Biochemist: A lysine on one strand of the target, a DUF3850 domain-containing protein, sits at the heart of this nanobody's site.

The target sequence is: MKTHKIKLLLNFCDDVLSGDKRFEIRENDRGYQKGDRVVFQPYEPSDPFVKHPITDKVYEITYVLNGWGLKNGYVVFGIKEVKNDL

The starting nanobody, numbered sequentially along the chain, is: QVQLVESGGGLVQAGGSLRLSCAASGRPISLLDMGWYRQAPGKQRELVAAILFNGYTMYGDFVKGRFTISRGNAKNTVYLQMNSLSVEDTAVYYCAAIYEYGNITIDDPERDYEYWGQGTQVTVSS

Modelled complex:
Amino acid sequence: MKTHKIKLLLNFCDDVLSGDKRFEIRENDRGYQKGDRVVFQPYEPSDPFVKHPITDKVYEITYVLNGWGLKNGYVVFGIKEVKNDL
Amino acid sequence: QVQLVESGGGLVQAGGSLRLSCAASGRPISLLDMGWYRQAPGKQRELVAAILFNGYTMYGDFVKGRFTISRGNAKNTVYLQMNSLSVEDTAVYYCAAIYEYGNITIDDPERDYEYWGQGTQVTVSS
């Protein structure tokens, strides 16, 4: 559907890459939907040029949830790695 | 800031090829997410091809393998090779860019891109 490139804090990158962290909590300013693709850009406030192997991966949004104690305008969305994408 | 200048447009016969260039100045293209978008009269601007800071490429559905986006870092230029052109490809083609640190939704060009070129006309005759 759509492709989003979004920042991911460096301290989450290992867990997302390994598959241990399979979700994101984000302000839904972009209308995240199931089937959308996500490319993560590693981010560290003190080093904006930080590198991480996660940049070689593409993810797909698998599920989007709002409410349930989240602040208004926020969603949790699930992700999975898309194989053979680059 | 970043300046983008498109070139390579023109008149071409159906089935023909063109190569568009987008010369960037002010920043290396390795620090940019960049894309080609097109707009025909009476239509909305639509994704043709994008290349992200990490080399990830994405194409609009209508491209169907006919176009290829690439980067020439030495000339600080992004290219669009367009093959097997048809009359439906007639449009103004725009180059767009944003710094790699900006979040972007590639399919919604009006939202995120900070820099746009002036456009180059591509006209495909039958």

How do they meet?

Structural biologist: All the structures and binding effects here come from computation, not measurement. That lysine is target K5, which forms a salt bridge with binder D33 in CDR1. CDR3 pairs with the strand backbone at target T3 and K5, while CDR2 covers target V39, T55 and V58. This design is our first reference, the best so far, on which each mutant is built.

Biochemist: Will the target be bound less tightly after N103E?

Structural biologist: Yes, less tightly, the prediction says. Binder N103 in CDR3 rests against target I6 and hydrogen-bonds to the backbone of target K7. The mutant cannot be placed reliably, so what the glutamate does is unclear.

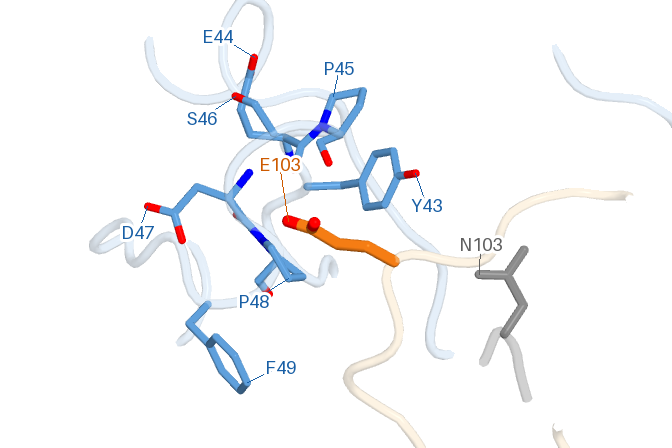
N103E overlaid on the reference pose, with the old side chain gray, the new one orange and target residues Y43 through F49 blue. In every panel, a dashed line is a polar contact in that particular model; the discussion ignores those that don't recur across predictions.

Biochemist: What's the verdict on I104G?

Structural biologist: Unfavourable, with weaker predicted binding. Binder I104 pairs backbone to backbone with target K5 and also lies against it. The mutant has no dependable pose; glycine removes the side chain and may make the pairing segment too flexible.

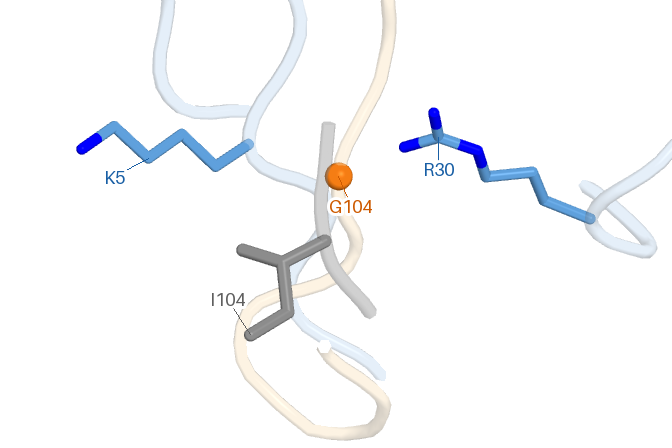
I104G with target K5 and R30.

Biochemist: Should I expect I104K to boost binding?

Structural biologist: No, expect a decline. Its geometry is uncertain, but lysine would bring positive charge beside target K5. Since glycine also loses, the simplest inference is that isoleucine's branched, nonpolar side chain is useful here.

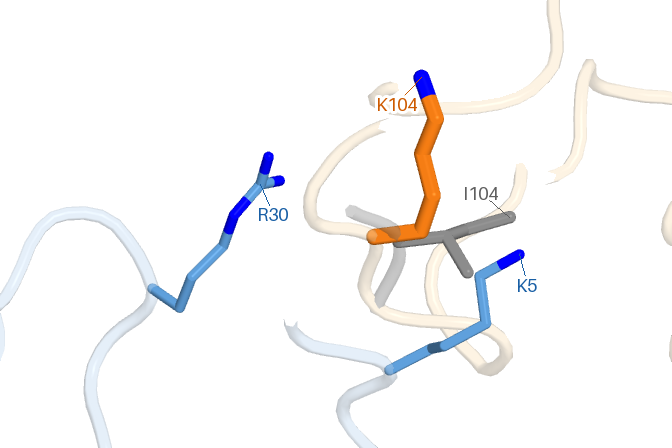
I104K with target K5 and R30.

Biochemist: Does Y56L represent an improvement in binding?

Structural biologist: No, a predicted regression. Binder Y56 in CDR2 lies across target V39 and V58. Leucine is hydrophobic but may lack the ring's reach, though the mutant gives no trustworthy structure to check.

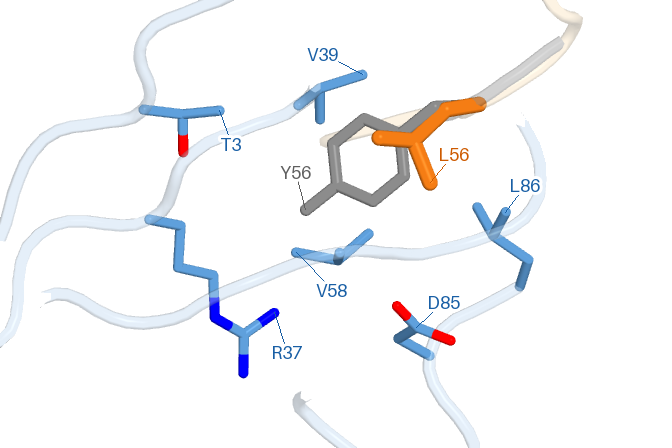
Y56L overlaid on the reference pose, with target residues including V39 and V58.

Biochemist: Verdict on L52M+I106N?

Structural biologist: Detrimental, as modelled. Binder L52 in CDR2 touches target K5 and V39, while binder I106 in CDR3 pairs with the backbone of target T3 and rests against it. Methionine is more flexible and asparagine more polar, but the complex is unresolved and either could be responsible.

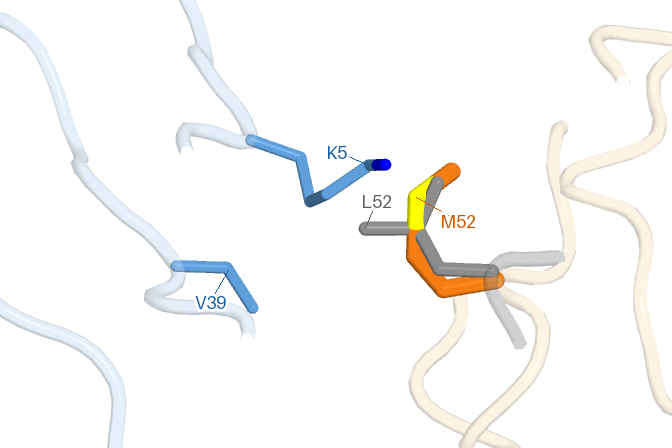
L52M overlaid on the reference pose, with target K5 and V39.

Biochemist: Does L52V make the association less stable?

Structural biologist: Yes, it is predicted to become less stable. Valine is shorter and may not reach target K5 and V39 as leucine does. That is an inference, since no reliable arrangement emerges.

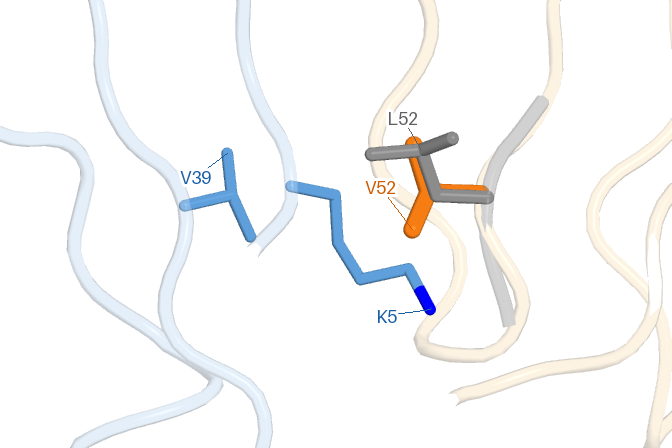
L52V overlaid on the reference pose, with target K5 and V39.

Biochemist: Will the target be bound less tightly after I104K+T105D?

Structural biologist: Yes, less tightly in the model. Binder T105 nestles against target K2 and H4, hydrogen-bonding to target H4 and R30. Aspartate might seem suited to those basic neighbours, but it does not rescue I104K, and the mutant's placement is uncertain.

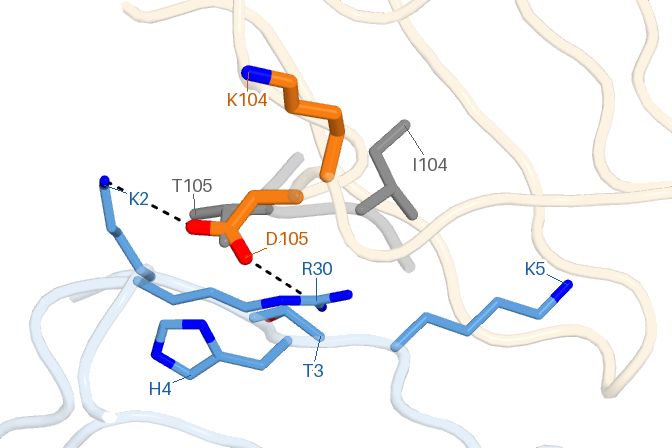
I104K+T105D with target K2 through K5 and R30.

Biochemist: What's the verdict on D33T+Y99D+E100I?

Structural biologist: Favourable: predicted binding improves greatly, and this becomes the reference. Binder T33 gives up the salt bridge to target K5, position 99 still only grazes that lysine, and I100 keeps the backbone hydrogen bond to it. Binder Y101 gains contact with target Q41 and Y43 and a hydrogen bond to the backbone of target D47. CDR3 may be settling better, but no single replacement can take the credit.

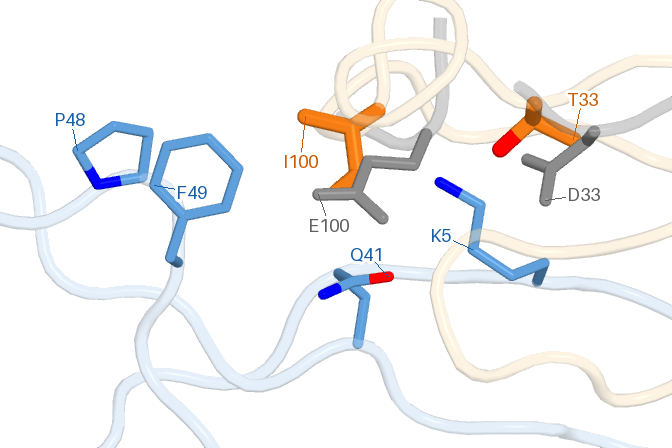
D33T+E100I with target K5, Q41, P48 and F49.

Biochemist: Should I expect F53Y+Y101N to boost binding?

Structural biologist: No, expect a steep decline. Binder Y53 in CDR2 meets target Q41 more fully than phenylalanine does. However, binder N101 only skims the surface where tyrosine lies against target Q41, Y43 and P48 and bonds to the backbone. Binder T105 also loses its hydrogen bond to target R30. The missing ring is a plausible cause, though not isolated.

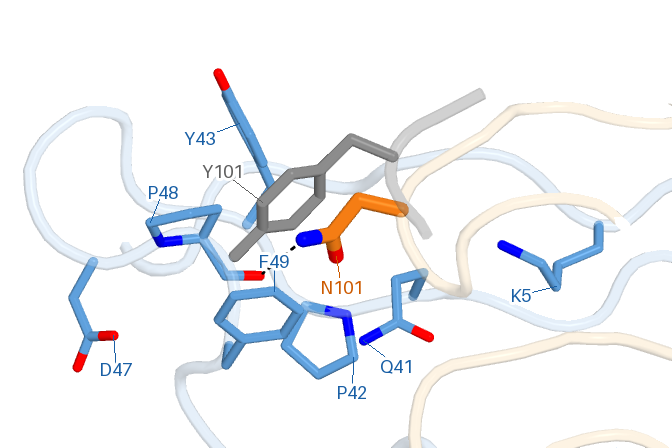
Y101N with target residues including Q41, Y43, D47 and P48.

Biochemist: Does D107V represent an improvement?

Structural biologist: No, a large computed regression. Binder D107 in CDR3 sits against target K2 and hydrogen-bonds to the backbone of target T3. Valine offers neither negative charge nor a side-chain acceptor, which may be why no convincing complex appears.

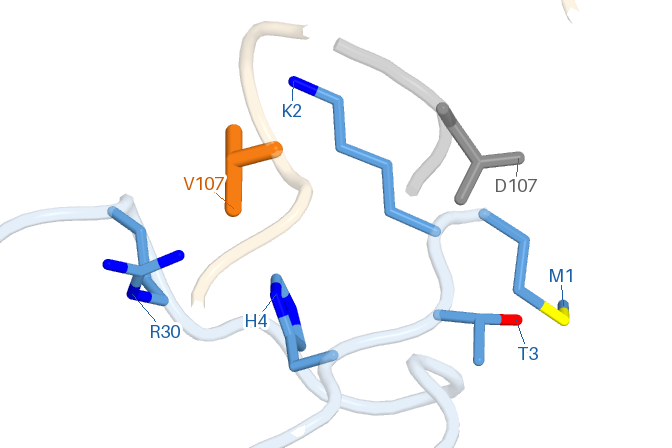
D107V overlaid on the reference pose, with target M1 through H4 and R30.

Biochemist: Verdict on I100A+N103E+T105I?

Structural biologist: Strongly detrimental in the prediction, with no settled pose. In the reference, these positions hydrogen-bond to target K5, K7, H4 and R30. Isoleucine lacks the hydroxyl of binder T105, and alanine trims position 100, but the effects cannot be separated.

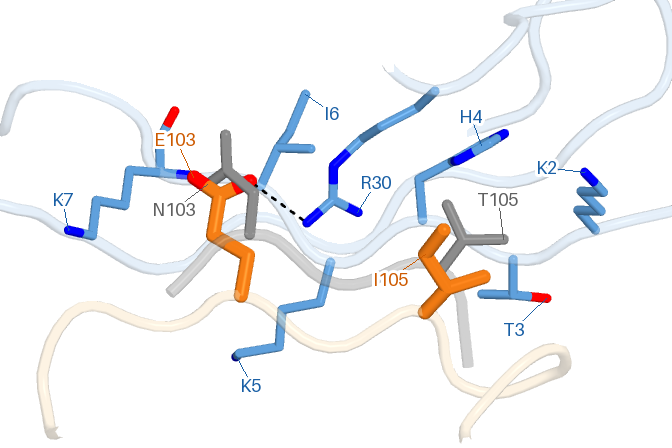
N103E+T105I with target K2 through K7 and R30.

Biochemist: Does Y101K+D112W make the association less stable?

Structural biologist: Yes, far less stable, as computed. The binder loses the Y101 ring beside target Q41, Y43 and P48, plus the D112 carboxylate that pairs with target R30. Either loss could matter, and the new contacts cannot be assigned.

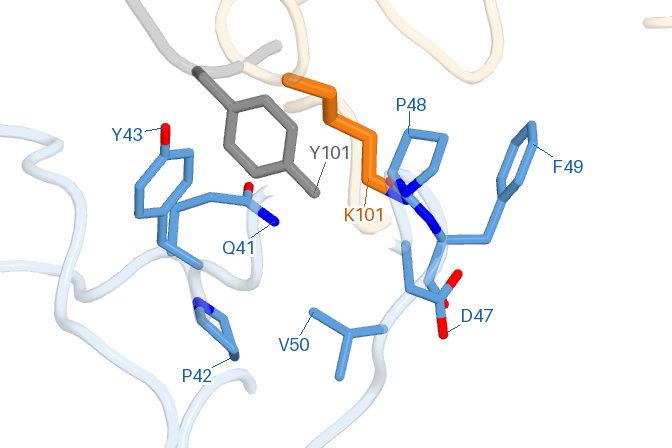
Y101K overlaid on the reference pose, with target residues including Q41, Y43, P48 and F49.

Biochemist: Will the target be bound less tightly after T33D+N103E?

Structural biologist: No, more tightly by prediction, making this the reference. Binder D33 recovers its salt bridge with target K5. Binder E103 keeps asparagine's contacts, leans on target K7 and forms a salt bridge with target R30. Elsewhere, binder R111 pairs with target D29, binder Y101 shifts from target Q41 to F49, and binder L31 and L52 lose some packing.

N103E alone is predicted to weaken the starting design, and this mutant differs from that one only by Y99D+E100I. The glutamate's value may therefore depend on the surrounding loop.

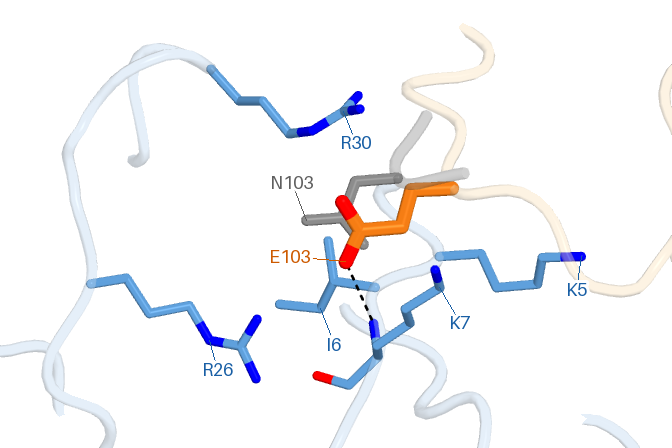
N103E with target K5, I6, K7, R26 and R30.

Biochemist: What's the verdict on Y101A+E103D+T105D?

Structural biologist: Unfavourable, with much weaker predicted binding. Binder A101 still touches target F49, the shorter D103 forms its salt bridge with target K7 instead of R30, and binder D105 takes up target R30. Meanwhile, binder D108 loses its packing and salt bridge with target K2. New charge pairs apparently need not make up for what is lost.

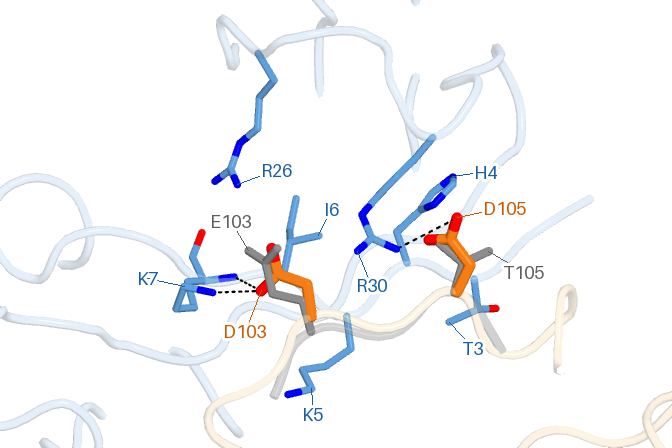
E103D+T105D with target residues including H4, K7, R26 and R30.

Biochemist: Should I expect G102K to boost binding?

Structural biologist: Yes, a boost is predicted, and this becomes the reference. Binder K102 keeps glycine's backbone hydrogen bond to target K5 and adds no contact, while binder I106 loses its packing against target T3. The contacts do not explain the gain.

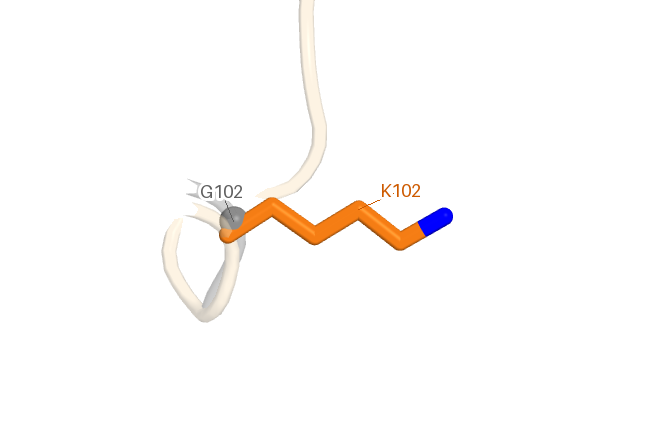
G102K, with no target residue near enough to be drawn.

Biochemist: Does Y56M+D99Y represent an improvement?

Structural biologist: No; modelled binding is about the same, so the reference stays. Binder M56 reaches target V39 and V58, where tyrosine now meets only V58. Binder Y99 brushes target F49 rather than K5, and binder I106 again rests on target T3. Methionine may offer reach that leucine lacks, although the backgrounds differ and the two replacements could offset each other.

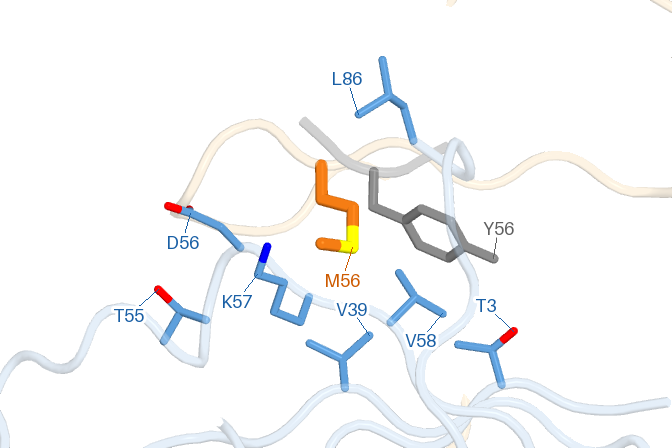
Y56M with target residues including T3, V39, T55 and V58.

Biochemist: Verdict on I104F+D107G?

Structural biologist: Detrimental, by prediction. Binder F104 preserves the backbone pairing and packing with target K5, but G107 gives up aspartate's hold on target K2 and T3. Binder Y56 and I106 gain contact with target T3, while binder R111 stops resting on target R30. Together with D107V, this points toward the lost aspartate, without clearing phenylalanine.

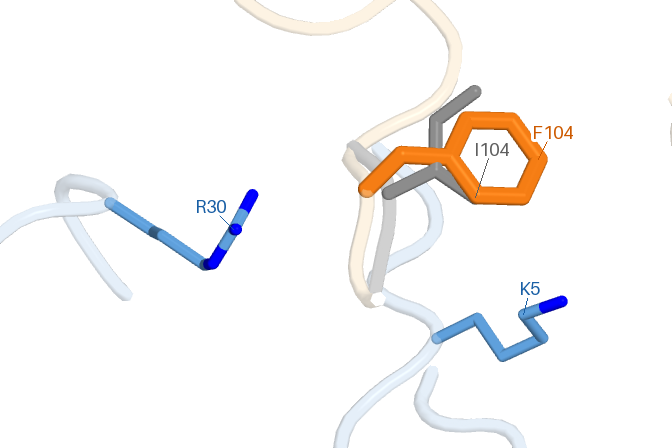
I104F with target K5 and R30.

Biochemist: Which design ranks best overall?

Structural biologist: The reference that includes G102K, with far better predicted binding than the start and a confidently modelled interface. It carries Y99D+E100I+G102K+N103E, all in CDR3.

Its sequence is: QVQLVESGGGLVQAGGSLRLSCAASGRPISLLDMGWYRQAPGKQRELVAAILFNGYTMYGDFVKGRFTISRGNAKNTVYLQMNSLSVEDTAVYYCAAIDIYKEITIDDPERDYEYWGQGTQVTVSS

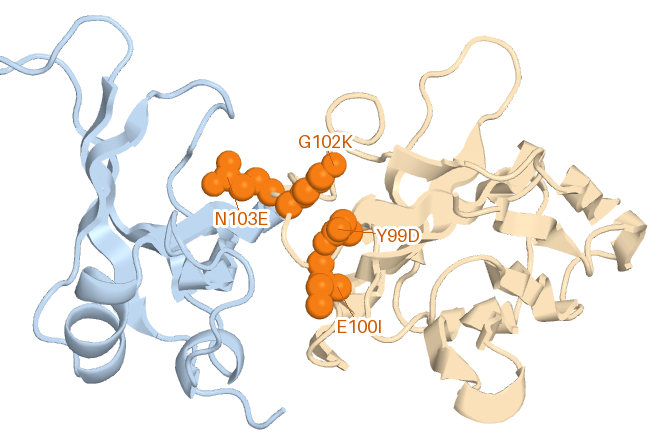
The whole final complex, with the target pale blue, the binder pale orange and side chains that differ from the start as orange spheres.

Biochemist: So what does this target want from a binder?

Structural biologist: The predictions favour a CDR3 that runs along the target strand, with binder positions 100, 102, 104 and 106 making backbone hydrogen bonds to target K5 and T3. Around it, they favour acids facing basic residues: binder D33 at target K5, binder D107 and D108 at target K2, and binder D112 at target R30. Binder E103 pairs with target R26 and R30 in the final model, but appears in an improved design only alongside D99 and I100. Lysine is preferred to glycine at binder 102, for reasons the contacts leave open.

For packing, the favoured binder keeps leucine at 52, tyrosine or perhaps methionine at 56, and isoleucine at 104. It also retains Y101 and T105, though the evidence for those comes from combined replacements. The predictions argue against shortening 52, putting leucine at 56, placing glycine or lysine at 104, removing the aspartate at 107, or assuming that any extra acid will suit a basic surface.